The target is a heme-degrading domain-containing protein from Filobasidiaceae, possibly a single domain of it, with this sequence: MSYSFEKKATDFKLNDPALLDLLDAHHARLRFPKFSAHIAFELGLALREEFAARYGDEESGRKAMQGVKEGLGAVMAIKLFDGQQLFACSIGKAGATTADNWTWVNGKEAVVKRTGKASFLMGRLFEIQGRKPEDKGFPFPQYACHGGGYPIWLSSNSTGPIGTILVSGLPQAEDHQLIVDTLVKFLPTLEK

The starting design is a 63-residue minibinder: MSLILERLEELAREYRFMPSMAPFIRREYQQALNSISDPEEREEVKRLYRELFGEEIEPSERS

The two are predicted to dock like this:
């Protein structure tokens, strides 16, 4: 399958070296055949809908999936590295998100901008190497080497990503996997 | 285990690895306690906080 994966990031312990292979596969496979402000907004709506379908959204009357407790919220953004914010939202349990979520988002974005890699990949790499991110020049909260920041790569451009897809509110593997699951469904819709 | 509790347990591990996160982790625990209504989950949040910081967490007031 050109966009699908046999395993989810949530299937691994956070310090499992095999997770790095999956995260590399995400970067290699989940690339955009095209991108625009319109596409970014549609992606943002898809990301928001994926959250609502799983975890609920109190303000819109959406309930979490059976067996998933409510009380979670998330913030989401899609940003270009030139500074444009093409999508932003807050979702889930009313009052479950705060300004701290945006501090997390900014830190995740900073990791992706600096490295070209998902914030989850960088955090797993440092942990597996036994290194603290701050010792490698990634001090929190300026950098958050945690799942939920994902690079926007064009399939036609190998020089570098153009921006970041951002989520904060779930456990870090779930923040990352929400983005991946959304992209697995969304990217095919961009192909003719 | 609920995803709220999974997130809090993850943050507890992160504190051990990166103690400088402590102010953010404490606020995350408080926010979780403020948003959870299930008595069993509320007690688990308090227990984890005590294990992590050696202090009792103070719940916010009613609504």
């Amino acid at each position: 399958m050109s966009y699908s994966f046999e395993k989810k990031a949530t299937d691994f312990k956070l310090n499992d070296p095999a997770l790095l292979d999956l995260l590399d596969a995400h970067h290699a496979r989940l690339r955009f055949p095209k991108f625009s402000a319109h596409i970014a907004f549609e992606l943002g709506l898809a990301l928001r809908e994926e959250f609502a379908a799983r975890y609920g959204d109190e303000e819109s009357g959406r309930k979490a999936m059976q067996g998933v407790k409510e009380g979670l919220g998330a913030v989401m953004a899609i940003k270009l590295f030139d500074g444009q914010q093409l999508f932003a939202c807050s979702i889930g349990k009313a009052g479950a998100t705060t300004a701290d979520n945006w501090t997390w988002v900014n830190g995740k974005e900073a990791v992706v901008k600096r490295t070209g890699k998902a914030s989850f990949l960088m955090g797993r790499l440092f942990e597996i190497q036994g290194r603290k991110p701050e010792d490698k020049g990634f001090p929190f909260p300026q950098y958050a080497c945690h799942g939920g920041g994902y690079p926007i790569w064009l399939s036609s451009n190998s020089t570098g990503p153009i921006g970041t897809i951002l989520v904060s509110g779930l456990p870090q593997a779930e923040d990352h996997q929400l983005i991946v699951d959304t992209l697995v469904k969304f990217l095919p819709t961009l192909e003719k | 285990m609920s995803l709220i509790l999974e997130r809090l347990e993850e943050l507890a591990r992160e504190y051990r690895f990166m103690p400088s996160m402590a102010p953010f982790i404490r606020r995350e625990y408080q926010q979780a306690l403020n948003s959870i209504s299930d008595p069993e989950e509320r007690e688990e949040v308090k227990r984890l906080y005590r294990e992590l910081f050696g202090e009792e967490i103070e719940p916010s007031e009613r609504s």

The binder meets the site mainly through its first two helices. Helix 1 runs from the target's Y55 and L72, past the loop carrying G169, L170 and P171, toward H146 and E127. Helix 2 lies over the target's W104 and F140 and continues toward D100 and T98. All structures and binding effects described here come from computation, not from experiment.

The first variant swaps M to R at position 18, in the loop after the binder's first helix, and is expected to reduce affinity sharply. M18 rests against the target's P133, whereas the arginine version has no reliable modelled pose. A long, charged side chain probably fits poorly beside that proline ring.

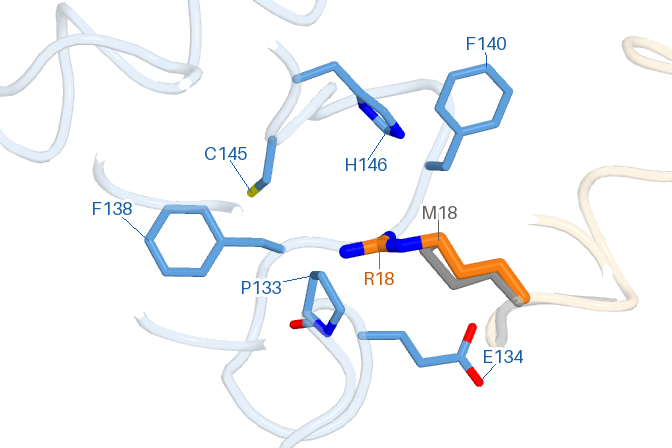
M to R at position 18 near target P133 and F140, overlaid on the earlier pose, with the old side chain gray, the new one orange and target residues blue. The close-ups each come from a single predicted structure, whose polar contacts are dashed; only those that persist from model to model count as bonds in the text.

L to A at position 3, early in helix 1, is predicted to be very damaging. The leucine nestles among the target's Y55, L72, P171 and E174. With alanine the binder cannot be placed with confidence, which suggests that a methyl group is too small to fill this largely hydrophobic patch.

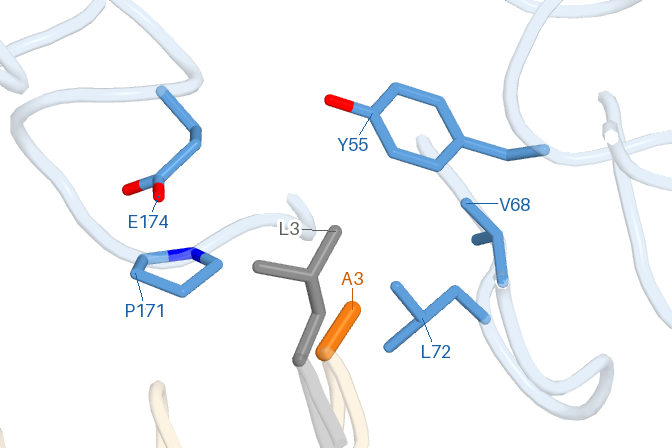
L to A at position 3, overlaid on the earlier pose, with target Y55, L72 and P171.

Next door, I to Q at position 4 is predicted to destabilize the complex severely. I4 lies against the target's G71 and L72, and the glutamine variant finds no dependable pose. The likely cause is a polar amide sitting where a hydrocarbon side chain can cover the target's leucine.

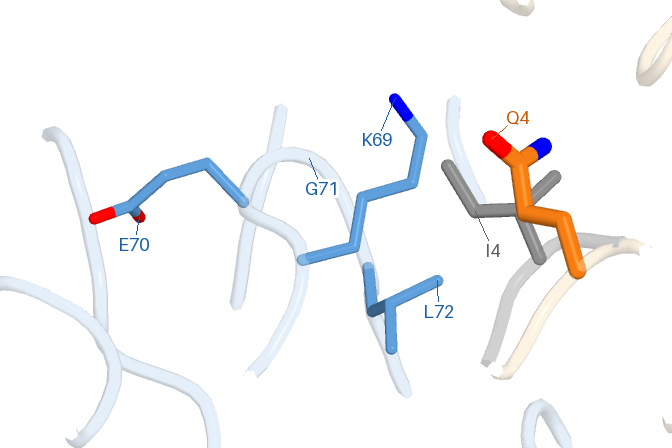
I to Q at position 4 beside target G71 and L72.

Another variant combines R to Y at position 13, E to Q at position 14 and M to L at position 21. It is expected to reduce affinity greatly. In the starting design, R13 forms a salt bridge with target E127, E14 hydrogen-bonds to target H146, and M21 touches target W104 and F140. The variant's placement is uncertain, and the loss cannot be assigned to any one swap.

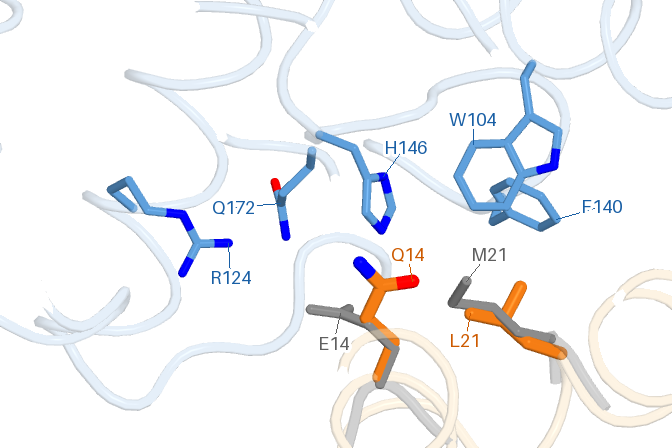
E to Q at position 14 and M to L at position 21, overlaid on the earlier pose, with target W104, F140 and H146.

Q to R at position 31, in helix 2, is predicted to be advantageous. The glutamine touches target T98 and hydrogen-bonds to the backbone of G95. Arginine gives up that bond, but hydrogen-bonds to T98 and forms a salt bridge with target D100. The new charge pairing plausibly explains the gain, which comes even though the binder's S2, D38 and E41 lose contact with target K69. R31 is carried forward.

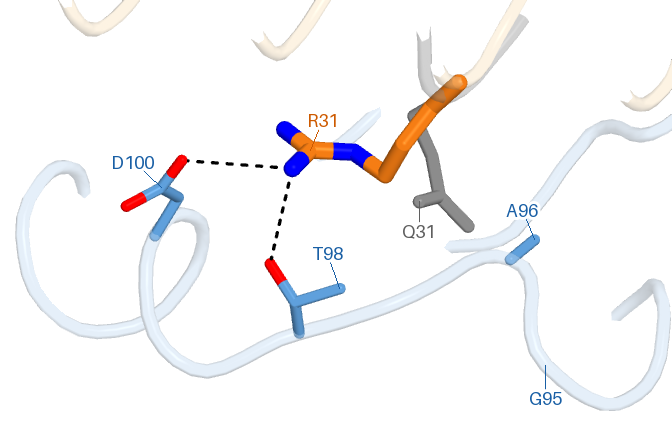
Q to R at position 31 with target G95, T98 and D100.

Swapping S to A at position 20, F to T at position 24 and Q to A at position 30 is predicted to be highly damaging compared with the new best design. Position 20 only grazes target F140, and position 30 makes no lasting contact, before or after. F24 spreads across target D100, T103, F140 and P141, while the smaller threonine reaches just W104 and F140. The binder's R31 also loses its hydrogen bond to target T98. The missing ring is the likeliest cause, though this variant does not isolate it.

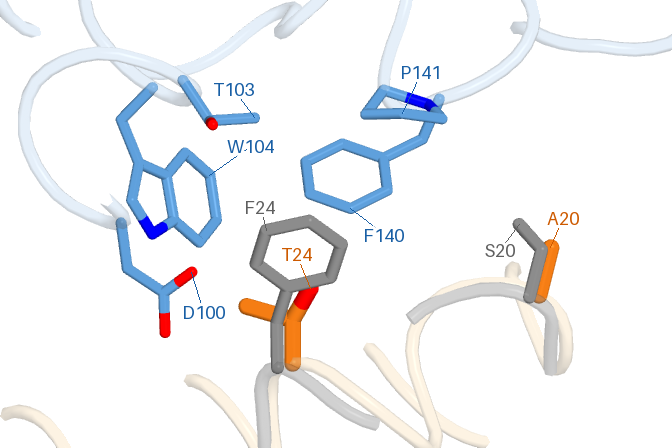
F to T at position 24 and S to A at position 20 with target D100, T103, W104 and F140.

E to D at position 10, E to Y at position 14 and F to Q at position 17, all in helix 1, are together expected to enhance affinity. D10 keeps the glutamate's contact with target P171 and its hydrogen bond to the Q172 backbone. Y14 trades hydrogen bonds with target H146 and Q172 for packing against W104, C145 and H146, plus a bond to the C145 backbone. Position 17 shifts from target K132 to P133. The tyrosine's broad contact is a plausible source of the gain, but the credit is shared, and all three swaps join the best design so far.

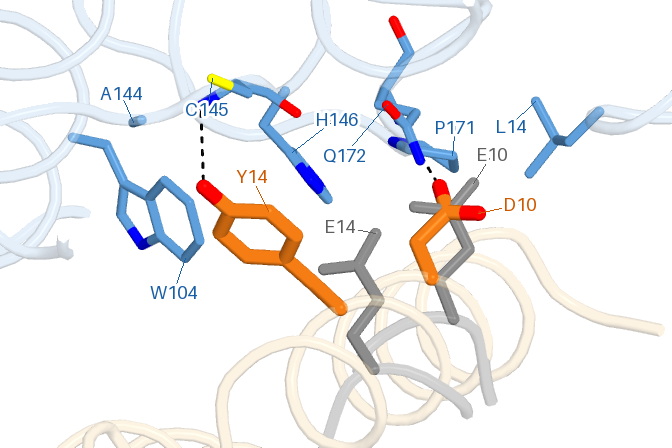
E to Y at position 14 and E to D at position 10 with target W104, C145, H146 and Q172.

A large drop in affinity is expected from R to S at position 7, D to E at position 10 and E to D at position 28, made together. R7 lies along target L170 and P171 and hydrogen-bonds to the G169 backbone, D10 engages target P171 and Q172, and E28 hydrogen-bonds to target W104. No trustworthy pose emerges. Since earlier designs dock with E10, the shortened side chains at 7 and 28 are the more natural suspects.

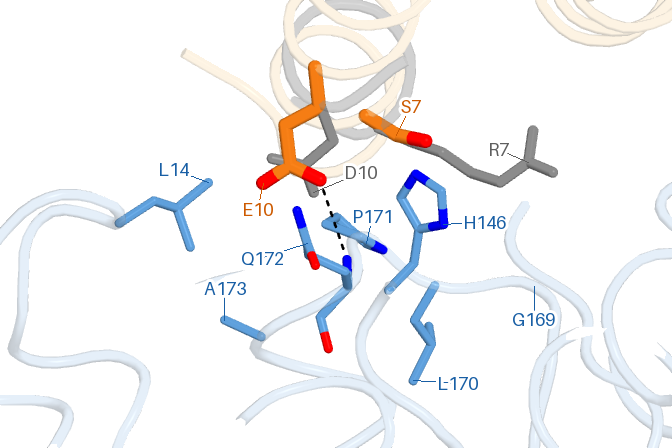
D to E at position 10 and R to S at position 7 with target G169, L170, P171 and Q172.

The combination of L to F at position 3, E to D at position 6 and D to N at position 10 is predicted to destabilize the complex greatly. All three original residues touch target P171, and with the replacements the binding arrangement is unresolved. Phenylalanine may crowd the space beside target Y55 and L72, but the shorter acid at 6 or the lost charge at 10 could also matter.

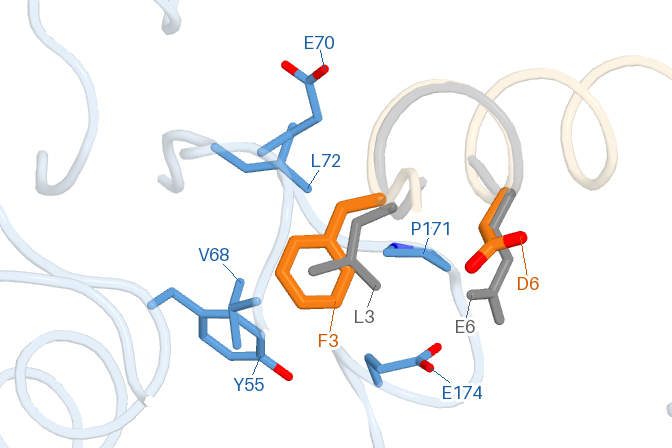
L to F at position 3 and E to D at position 6, overlaid on the earlier pose, with target Y55, L72, P171 and E174.

With L to V at position 3, R to H at position 7 and E to A at position 28, affinity is expected to fall steeply. V3 still touches target L72 and P171 but no longer reaches Y55. H7 stays against the target loop, bonding to the backbone of L170 instead of G169. A28 loses the hydrogen bond to target W104, and the binder's L11 also leaves that ring. New contacts from the binder's Y14 to target Q172 and from Q17 to target E127 apparently fail to compensate.

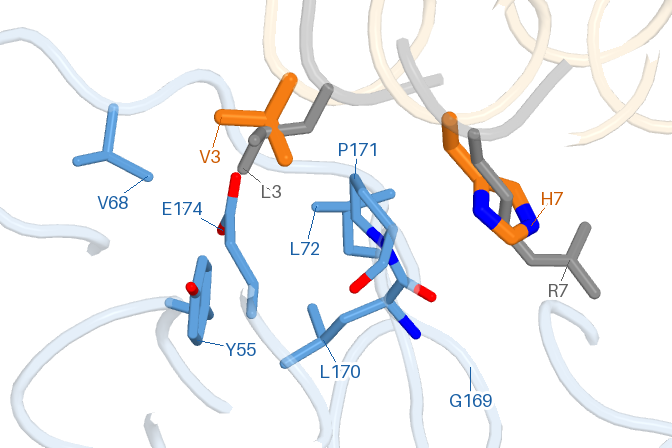
L to V at position 3 and R to H at position 7 with target Y55, L72, G169 and L170.

R to Y at position 7, R to K at position 27 and E to W at position 41 are jointly predicted to be very damaging. The swaps replace the arginine that bonds to the target's G169 backbone, alter the partner of target D100, and remove a helix 3 charge lying near the like-charged target E70. The last might seem helpful, but the variant has no credible pose from which to separate the effects.

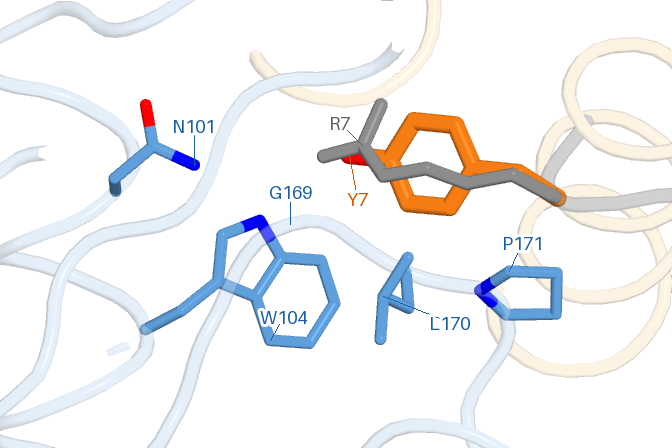
R to Y at position 7, overlaid on the earlier pose, with target G169, L170 and P171.

The next variant swaps M to E at position 1, M to N at position 18 and M to A at position 21, and is predicted to stabilize the complex. Position 1, previously free, now hydrogen-bonds to target K69 through its own backbone. N18 keeps only P133 from the methionine's spread over target P133, E134, P139 and F140, while A21 keeps target F140 and lets go of W104. Elsewhere, the binder's R7 gains target L72, D10 bonds to H146, and Y14 reaches F140 while losing its bond to C145. Smaller side chains may let the helices settle differently, though no swap is tested alone. All three are kept.

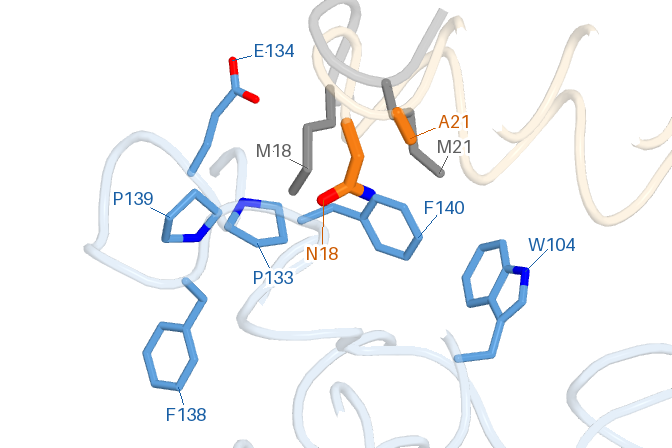
M to N at position 18 and M to A at position 21 with target W104, P133 and F140.

F to S at position 24, on its own, is expected to reduce affinity drastically. The ring covers target D100, T103 and F140, and with serine the model cannot settle on a pose. This supports the idea that helix 2 needs a large nonpolar surface here, as the threonine variant suggests.

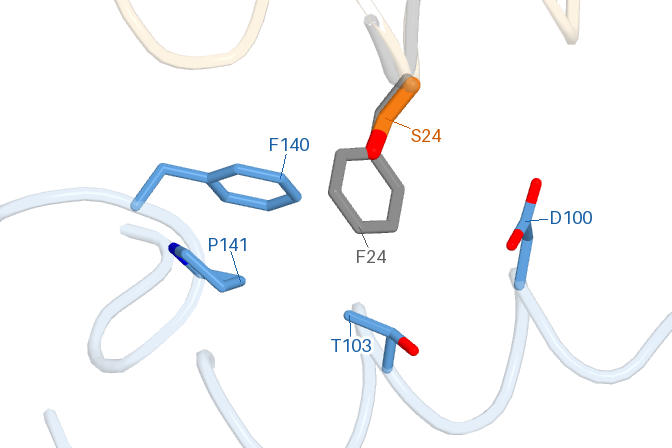
F to S at position 24, overlaid on the earlier pose, with target D100, T103 and F140.

A to I at position 21 is predicted to be damaging. Isoleucine adds target W104 to the alanine's contact with F140, but the neighbors rearrange. The binder's I25 loses target W104, D10 loses P171, and Y14 moves from F140 back to C145. The branched side chain seems to gain its contact at their expense, so A21 stays.

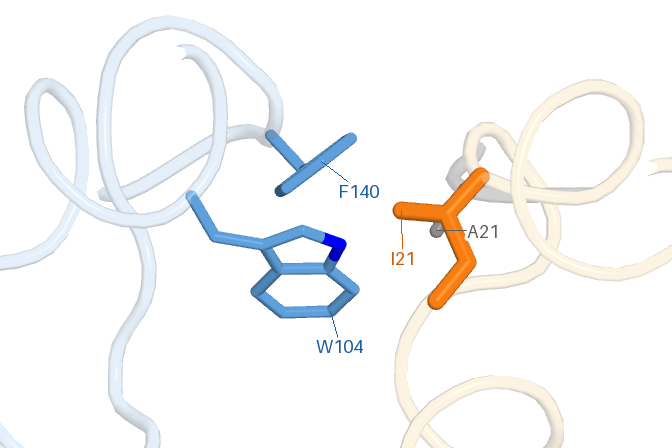
A to I at position 21 with target W104 and F140.

S to Y at position 20, near the start of helix 2, is predicted to destabilize the complex severely. In the best design so far, the serine hydrogen-bonds to target E134 and to the F140 backbone. The tyrosine version cannot be docked reliably, probably because its hydroxyl sits too far out to make those bonds and its ring lacks room.

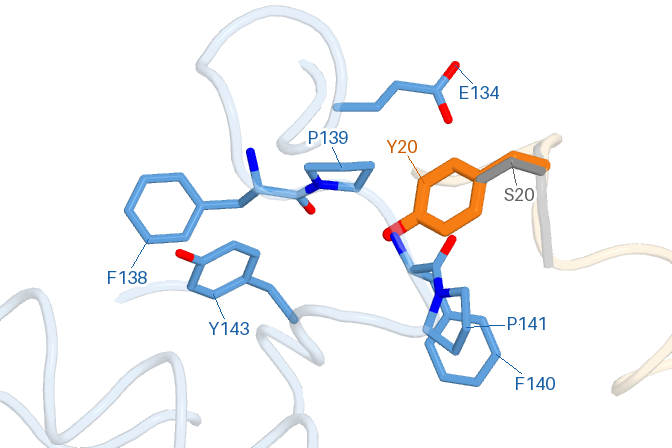
S to Y at position 20, overlaid on the earlier pose, with target E134 and F140.

Making F to Y at position 24, S to R at position 35 and E to P at position 61 together is expected to reduce affinity greatly. Neither S35 nor E61 has a persistent target contact, so suspicion falls on the hydroxyl added to the ring that meets target D100, T103 and F140. With no well-defined pose, effects from the other two swaps cannot be excluded.

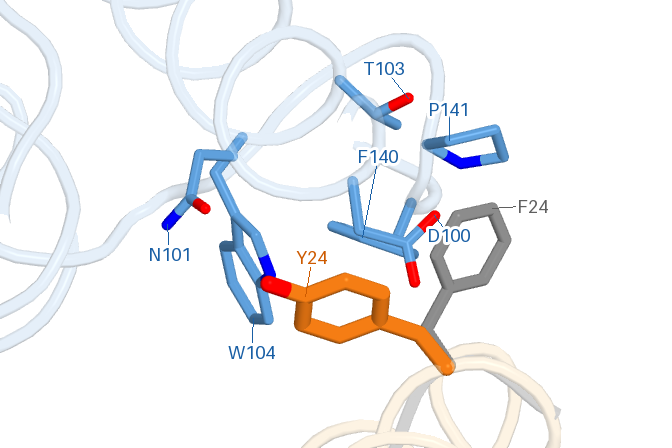
F to Y at position 24, overlaid on the earlier pose, with target D100, T103 and F140.

R to A at position 7, with nothing else changed, is predicted to be highly damaging. The arginine lies against target L72, G169 and P171 and hydrogen-bonds to the G169 backbone. Alanine leaves the binder without a convincing pose. Arginine's long reach and hydrogen-bonding tip probably both count, which fits the predicted losses in the variants carrying serine, histidine or tyrosine here.

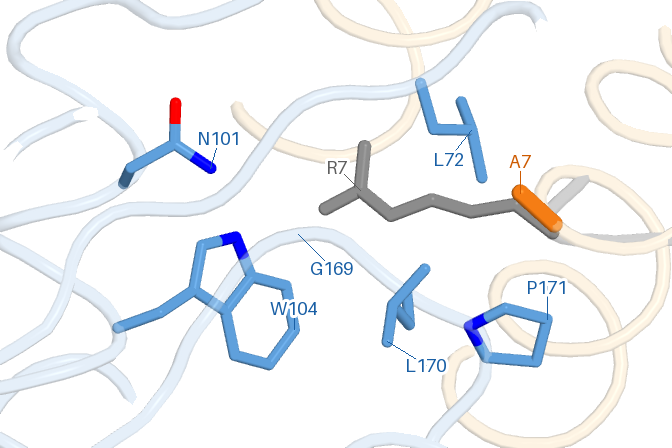
R to A at position 7, overlaid on the earlier pose, with target L72, G169 and P171.

Q to N at position 17 is predicted to be tolerated, with essentially no change. Glutamine rests on target E127, while the shorter asparagine only brushes E127, K132 and P133. That contact appears to contribute little, and Q17 remains.

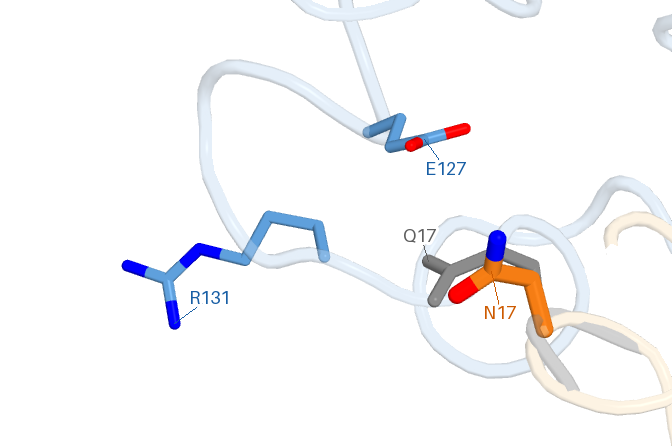
Q to N at position 17 with target E127 and R131.

The best design overall carries E1, D10, Y14, Q17, N18, A21 and R31. It has a confidently modelled interface and is predicted to bind far better than the starting design: ESLILERLEDLARYYRQNPSAAPFIRREYQRALNSISDPEEREEVKRLYRELFGEEIEPSERS

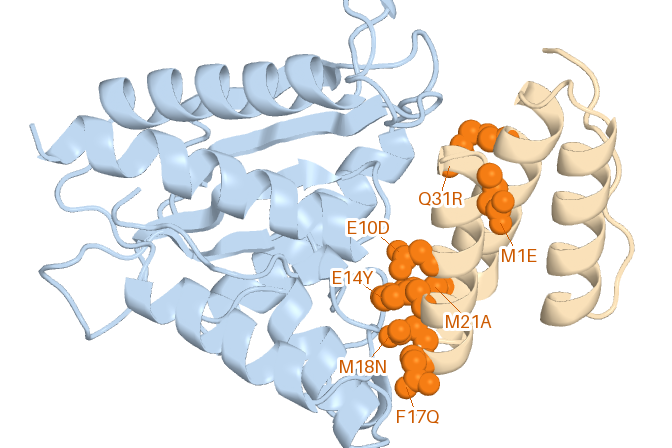
The final complex, with the target pale blue, the binder pale orange and side chains that differ from the start shown as orange spheres.

Against this target, the predictions favor a binder whose first helix places leucine at 3 and isoleucine at 4 on the patch around target L72, with arginine at 7 reaching the G169 backbone. Its second helix needs phenylalanine at 24 over target T103 and F140, and benefits from arginine at 31, which joins R27 in pairing with target D100. Between these anchors, a small hydrogen-bonding serine suits position 20, and alanine does better than isoleucine at 21. Aspartate at 10 beside target Q172, tyrosine at 14 against target W104 and H146, and asparagine at 18 are also favored, though only as members of combined swaps. Position 17 accepts either amide side chain.

The predictions argue against shrinking positions 3, 7 or 24, putting a polar glutamine at 4, and placing arginine at 18 or a bulky ring at 20. Near target F140, a larger side chain is no guarantee of a better fit.